A nanobody against HigA, change by change

Our starting design is a nanobody of 122 residues, set against a largely helical, greasy surface of HigA, an addiction module antidote protein from Pseudomonadota.

Target: MKNLEALHPGMVLKTMFLEPLKLSVYRVAKDIHVPQTRLSQIIAGERAITPDTALRLSKYFGLEEIFWLELQAVYDLAKQKALMKEELDAIQPFQPKNL

Starting design: QVQLAESGGGLVQAGGSLRLSCAASGRNFRIIAMGWFRQAPGKERDFVAGIIVSDGTTYYADSVKGRFTITRDNYKNTLYLQMDSLKPEDTAVYYCKGLVLDLEDYVHYDVWGQGTLVTVSS

Backbone model:
């Protein structure tokens, strides 16, 4: 069992794009035409990257369209599994044959 | 867990060249992005160059553009940094960083190498 902490997509945006490229939240928000608070909340780990924001960020940084959504989906699943482990454990897998 | 191992550091005269390598090893992982950072004595760790694995997009700090080239060997999970026209101010410990997807637990995480020292003498 590993104790890996799920990395929020906003932390990837901050530490692998904004800080290395010396881009401010203000500059990026202005350039992709979104409210500054949207990006600041994403970077703080308080807000999800939606498809709308993901497309804007991928276009801005020259990335494949799925880049940000994949990071977000992986994060969301990790968090959700932690919240509902007992519920998931109670679900019986479908058995297509009555053996 | 993935481990990153840097190699290729050493002493070189100004104007010279050096190639750094960063090998990724482990089980059940996918590299999403990799990069080089450096830290000179008494300074914060600074970005040097990065690459996004899926499409090969590269980024460079302004201070190294035109002198350094980041590349990756897709088959060996190895990242390279070709450093040309080296200057004394390039002296630092160079670190490899990876953004990794763990395929067993299905989570993203960061990993750092241990660093390799580059010294550029005048």
């Amino acid at each position: 069992m590993k104790n890996l902490e799920a990395l929020h997509p906003g932390m990837v945006l901050k530490t692998m794009f904004l800080e290395p490229l010396k881009l401010s939240v203000y500059r990026v928000a202005k350039d992709i035409h979104v409210p500054q608070t949207r990006l600041s909340q994403i970077i703080a780990g308080e807000r999800a990257i939606t498809p709308d924001t993901a497309l804007r960020l991928s276009k801005y940084f020259g990335l494949e369209e799925i880049f940000w959504l994949e990071l977000q989906a992986v994060y969301d699943l990790a968090k959700q599994k932690a919240l509902m482990k007992e519920e998931l454990d109670a679900i019986q897998p479908f058995q297509p044959k009555n053996l | 867990q993935v481990q990153l191992a840097e190699s290729g550091g050493g002493l070189v005269q100004a104007g010279g060249s050096l190639r750094l390598s960063c090998a990724a090893s482990g089980r059940n992982f996918r590299i999403i992005a990799m990069g080089w950072f450096r830290q000179a004595p008494g300074k914060e760790r600074d970005f040097v160059a990065g690459i996004i694995v899926s499409d090969g997009t590269t980024y460079y700090a302004d201070s190294v553009k035109g002198r350094f080239t980041i590349t990756r060997d897709n088959y060996k999970n190895t990242l390279y940094l070709q450093m040309d026209s080296l200057k004394p101010e390039d002296t630092a410990v160079y670190y490899c960083k990876g953004l990794v997807l763990d395929l067993e637990d299905y989570v993203h995480y960061d990993v750092w190498g241990q660093g390799t020292l580059v010294t550029v003498s005048s």

Numbering is sequential along each chain, with no antibody scheme. The structures and binding effects I describe may be plausible, but all are computed rather than measured.

In CDR1, the binder's R30 forms a salt bridge with target E70, and I32 rests on target F67. Framework F47 lies against target P20. In CDR2, I52 and Y59 cover a patch including the target's F17, L21, L63 and F67, while D55, T57 and Y59 hydrogen-bond to the target backbone at E64, G62 and F61. In CDR3, L99 meets target V12 and M16, while L101, Y106 and H108 gather around target V74. Every change is to the binder, and each variant is compared with the best design so far, which I call the reference.

Against this target, the variant with S54→I and H108→I is predicted to bind worse than the starting design. In CDR2, position 54 still only grazes target E64, and now I66. In CDR3, isoleucine keeps histidine's packing on target L71 and V74 and its backbone hydrogen bond to L7. The contacts offer no clear explanation.

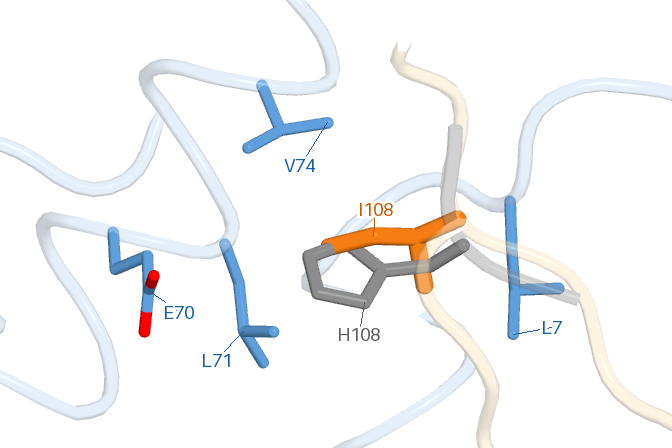
H108→I beside target L7, E70, L71 and V74, with the old side chain gray, the new one orange and the target's residues blue. Here and below, any dashes link polar atoms that lie close in one sampled model; the discussion ignores those that don't recur across predictions.

With Y59→N and V107→I, the binder is predicted to bind less avidly. Isoleucine in CDR3 adds target A6 to valine's contact with L4. Asparagine, however, keeps only target L21, giving up tyrosine's packing on F17 and its hydrogen bond to F61. That loss may outweigh the gain in this setting.

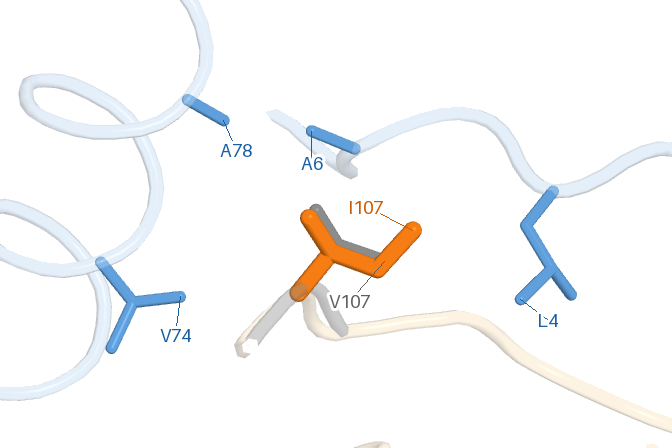
V107→I with target L4, A6, V74 and A78.

As modelled, D55→G likely favors complex formation. The aspartate hydrogen-bonds to the backbone of target E64, but also holds a negative charge beside that glutamate. Glycine removes the charge and bonds to E64 through its own backbone. The binder's S54 now bonds to E64 too, and T57 settles against target L63. Relief of repulsion is a reasonable reading, and this variant becomes the reference.

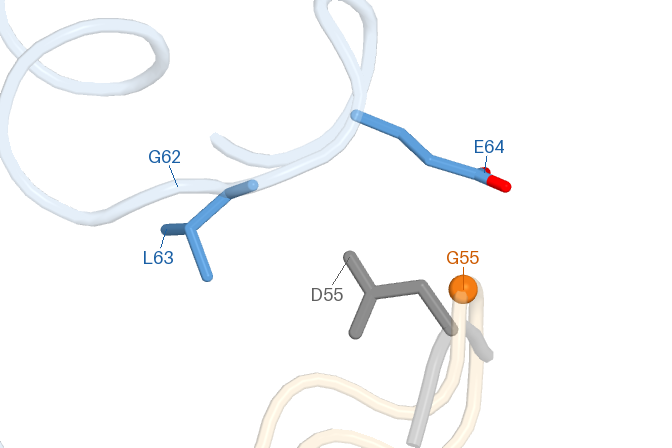
D55→G with target G62, L63 and E64.

Consider L103→R with H108→F, a pair that tends to worsen predicted binding. Position 103 in CDR3 has no lasting contact with either side chain. Phenylalanine packs on target L71 and V74 as histidine does, but meets L7 through a backbone hydrogen bond instead of packing. The binder's T57 also leaves target L63. We cannot apportion the loss from this pair alone.

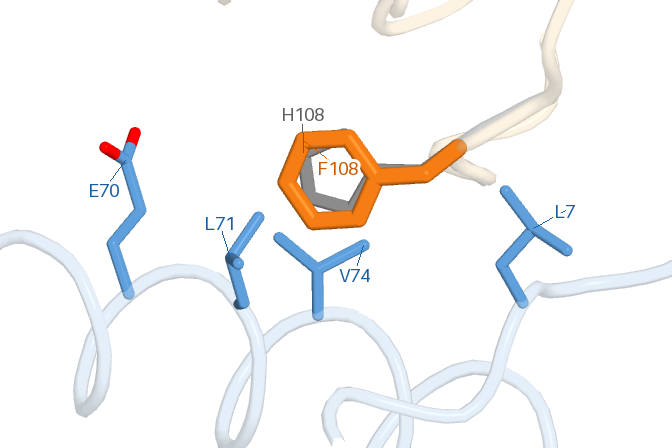
H108→F with target L7, E70, L71 and V74.

Next to the reference, L99→N with D105→S comes out far worse in the prediction. The complex can no longer be modelled with confidence, so there are no new contacts to read. D105 only brushes target K81, whereas L99 lies on the nonpolar V12 and M16. A polar amide there is my likelier suspect.

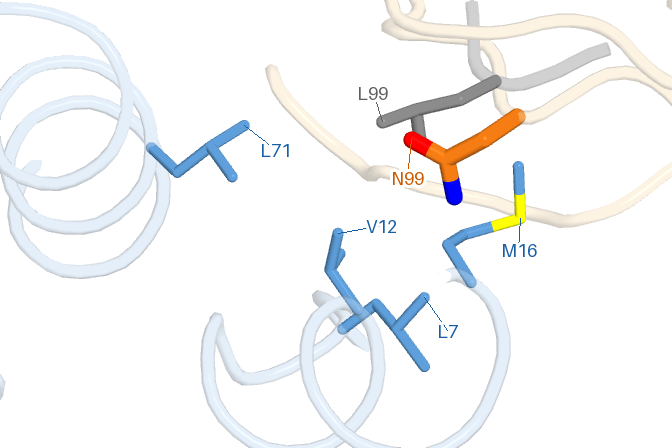
L99→N with target L7, V12, M16 and L71.

The complex bearing E104→D is expected to be about as tight as the reference. Neither acid makes a sustained target contact from this spot in CDR3, so shortening it plausibly matters little. The binder's R30 regains its salt bridge to target E70, which comes and goes between models. We keep E104.

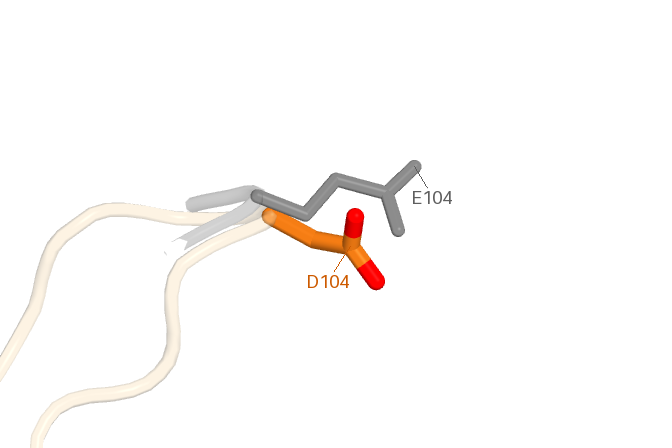
E104→D, with no target residue close enough to be drawn.

The variant with H108→F alone is predicted to be a far worse binder than the reference. Again the ring packs on target L71 and V74 and trades packing on L7 for a backbone bond. The binder's Y59 also shifts its hydrogen bond from target M16 to F61. These modest differences hardly explain the drop, but on this background the change is costly by itself.

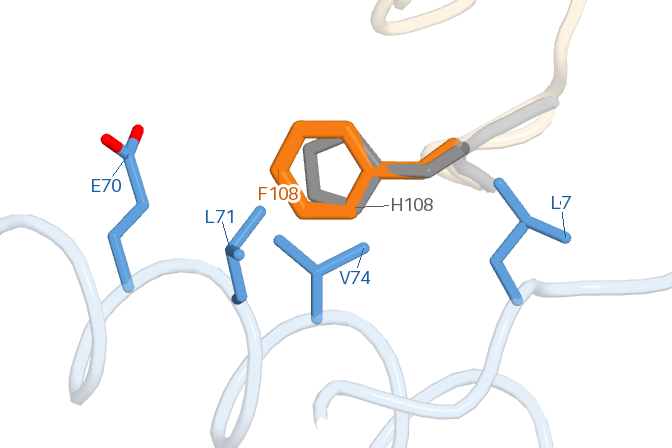
H108→F on its own, with target L7, E70, L71 and V74.

With G55→R and Y59→W, the binder is expected to hold the target less avidly. An arginine near target E64 sounds attractive, yet it merely packs there, forming no salt bridge and losing glycine's backbone bond. Tryptophan still covers target F17 and L21 but drops tyrosine's hydrogen bond to M16. Either loss could contribute.

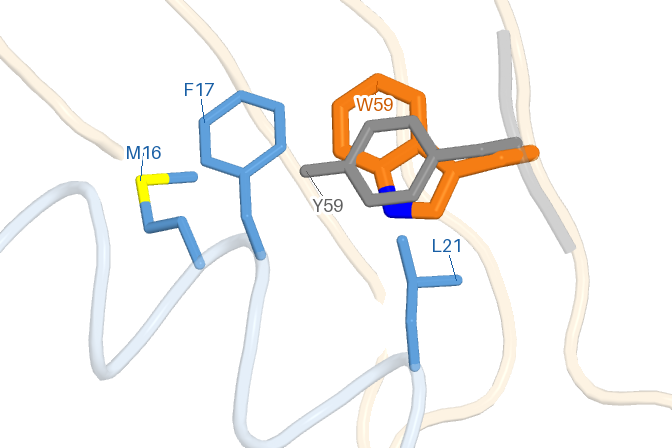
Y59→W with target M16, F17 and L21.

L99→W with Y106→N is computed to disfavor complex formation, and strongly. Tryptophan keeps target M16 and gains a hydrogen bond to T15, but loses V12. Asparagine only skims target V74, where tyrosine packs, and in CDR2 the binder's G55 loses its bond to target E64. A new hydrogen bond seems poor compensation for the nonpolar fit surrendered.

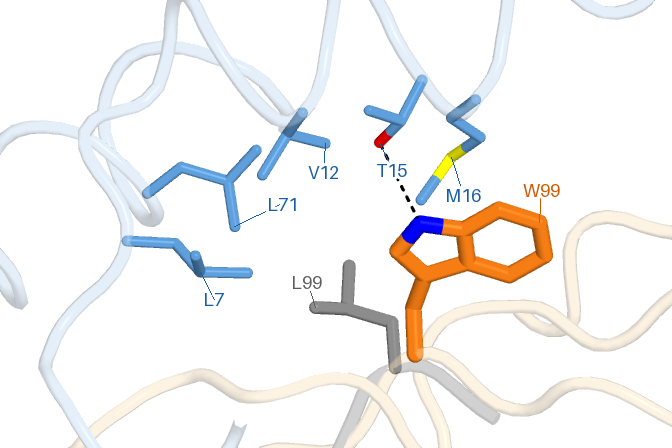
L99→W with target L7, V12, T15, M16 and L71.

Now consider S54→L with D105→S, which tends to weaken predicted binding. Position 105 stays at the fringe, near target K81. Leucine rests against target E64 but has no hydroxyl to bond with it as serine does, and the neighboring G55 loses its bond as well. A greasy side chain probably suits this acidic spot poorly.

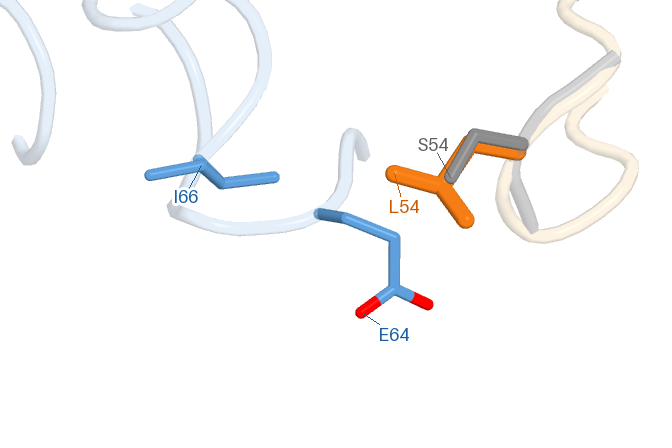
S54→L with target E64 and I66.

For D102→Y with Y106→E, the computed result is far worse than the reference. Position 102 in CDR3 has no stable contact before or after. Glutamate at 106 gives up tyrosine's packing on target V74 and comes near K81 without forming a salt bridge. Several CDR2 contacts also fall away. As with asparagine, replacing that ring with a polar group may be the trouble.

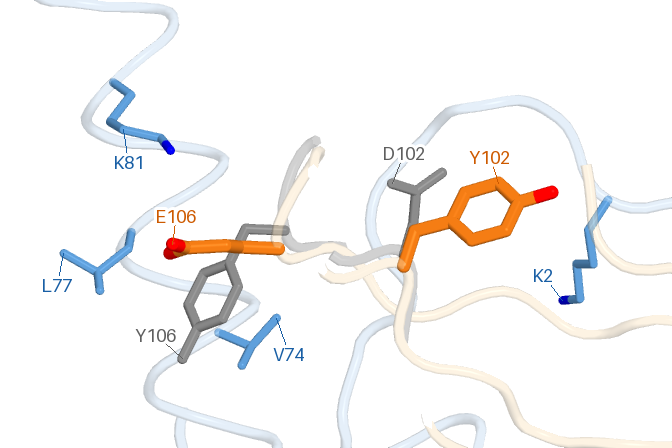
Y106→E and D102→Y with target K2, V74, L77 and K81.

The complex bearing G55→R and L101→V is predicted to be much looser than the reference. No reliable placement of the binder emerges. The pair disturbs both glycine's backbone bond to target E64 and leucine's packing on target V74, and we cannot tell which matters more.

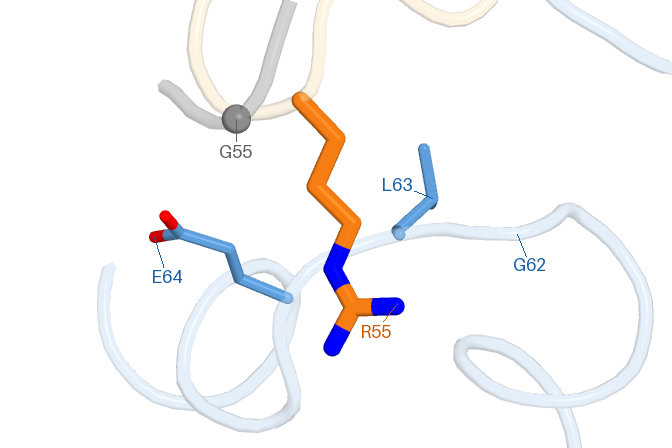
G55→R with target G62, L63 and E64.

The variant with I32→K and D110→E is predicted to bind the target better. In the reference, I32 only glances off target F67, whereas lysine forms a salt bridge with E70. In CDR3, aspartate scarcely reaches target L7, but glutamate, one carbon longer, packs on L7 and M16 and hydrogen-bonds to T15. Both new side chains find a polar partner, so either may help. Both are kept in the new reference.

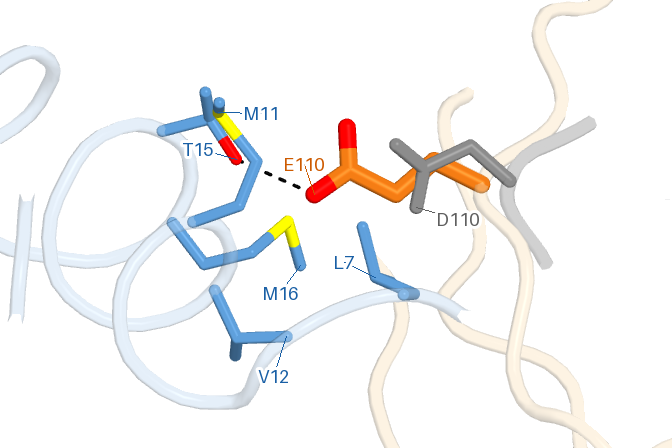
D110→E with target L7, M11, V12, T15 and M16.

With S54→K and E110→Q, the binder is expected to bind much as before. Lysine trades serine's hydrogen bond to target E64 for packing, without a salt bridge. Glutamine loses target L7 but keeps M16 and the bond to T15. This suggests that reach and hydrogen bonding matter more than charge at 110, though the two changes could offset each other. The reference stands.

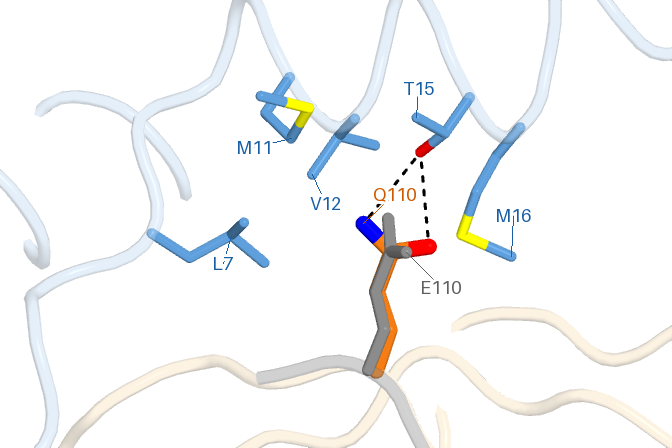
E110→Q with target L7, M11, V12, T15 and M16.

In the prediction, L99→G with Y106→I works heavily against complex formation. The modelled arrangement becomes too uncertain to read. Tyrosine only lightly touches target V74 and K81 in this reference, while glycine removes the whole side chain that rests on target V12. That fits a need for leucine at 99, although each replacement has come with a second change.

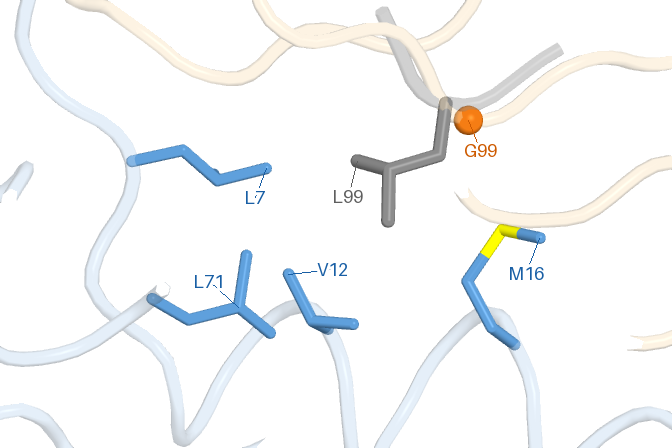
L99→G with target L7, V12, M16 and L71.

Take L101→V with H108→W, which tends to worsen predicted binding by a wide margin. The shorter valine no longer reaches target V74. Tryptophan spreads over target F67, E70, L71 and V74 but leaves L7, and CDR2 loses contacts with target F17, G62 and F67. The bulky ring may unseat the binder, and the lost leucine may add to the cost.

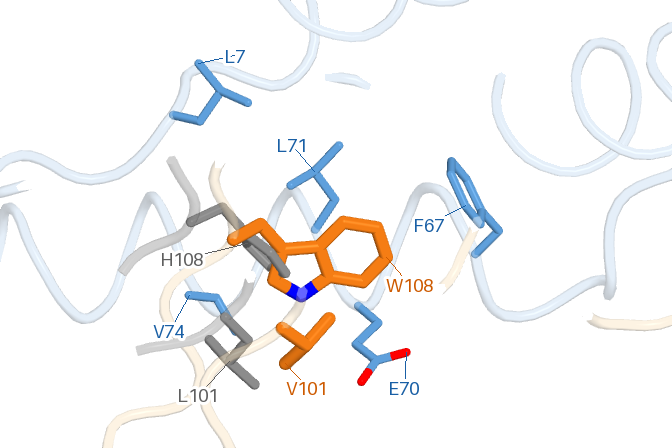
H108→W and L101→V with target L7, F67, E70, L71 and V74.

Set against the reference, Y59→K with H108→F is computed to be better. Lysine barely reaches target F61, abandoning tyrosine's hydrogen bond and its packing on F17 and L21. Phenylalanine this time keeps the packing on target L7, L71 and V74 and adds E70, while the binder's K32 settles onto F67 and L71. Why does a change that hurt alone now belong to an improvement? Perhaps K32 and E110 let the ring sit differently, or perhaps K59 is responsible; no variant separates these ideas. Both changes are carried forward.

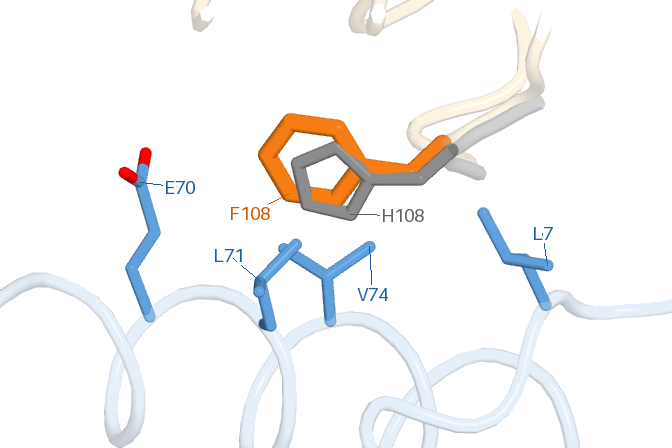
H108→F among target L7, E70, L71 and V74.

The complex bearing K32→L and Y109→V is expected to be far looser than the reference. Position 109 in CDR3 only grazes target L7 with either residue. Leucine at 32 loses the salt bridge to target E70 and, despite being greasy, also loses the firm packing on F67 and L71. Lysine's long stem and charged tip appear to serve both purposes.

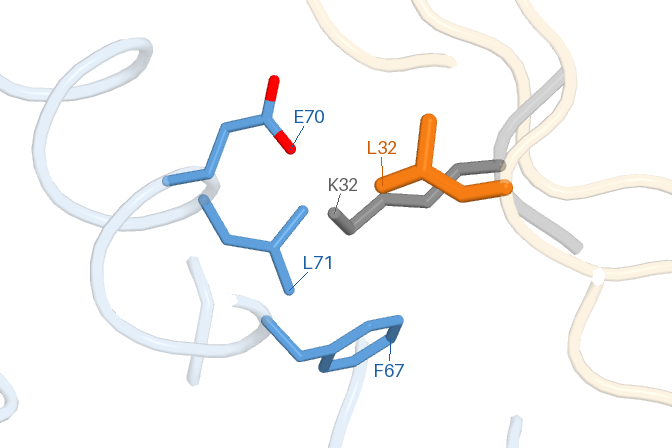
K32→L with target F67, E70 and L71.

The best design therefore carries I32→K, D55→G, Y59→K, H108→F and D110→E. It is predicted to bind far better than the starting design, with a confidently modelled interface.

Final design: QVQLAESGGGLVQAGGSLRLSCAASGRNFRIKAMGWFRQAPGKERDFVAGIIVSGGTTKYADSVKGRFTITRDNYKNTLYLQMDSLKPEDTAVYYCKGLVLDLEDYVFYEVWGQGTLVTVSS

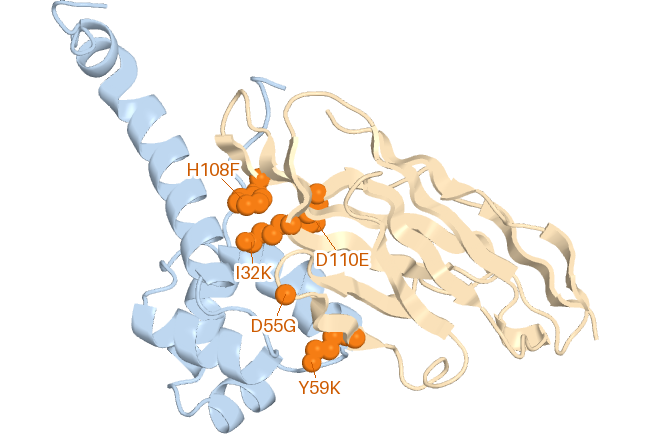
The whole final complex, with the target pale blue, the binder pale orange and the side chains that differ from the start as orange spheres.

So what does this target want? The predictions favor nonpolar cover for its helices: the binder's L99 on target V12 and M16, L101 and Y106 on V74, I52 on L63 and F67, and framework F37 and F47 on P20. At binder position 108, phenylalanine fits against target L7, L71 and V74, but is favored only in the company of K32, K59 and E110.

Around that core, the predictions favor lysine at 32, joining R30 at target E70, and glutamate or perhaps glutamine at 110, long enough to bond with target T15. Beside target E64 they favor glycine at 55 and a polar residue at 54, with T57 bonding to the nearby backbone of target G62.

They argue against an acid at 55 and, less firmly because the changes came in pairs, against arginine there, greasy residues at 32 or 54, tryptophan at 108, and replacing L99, L101 or Y106.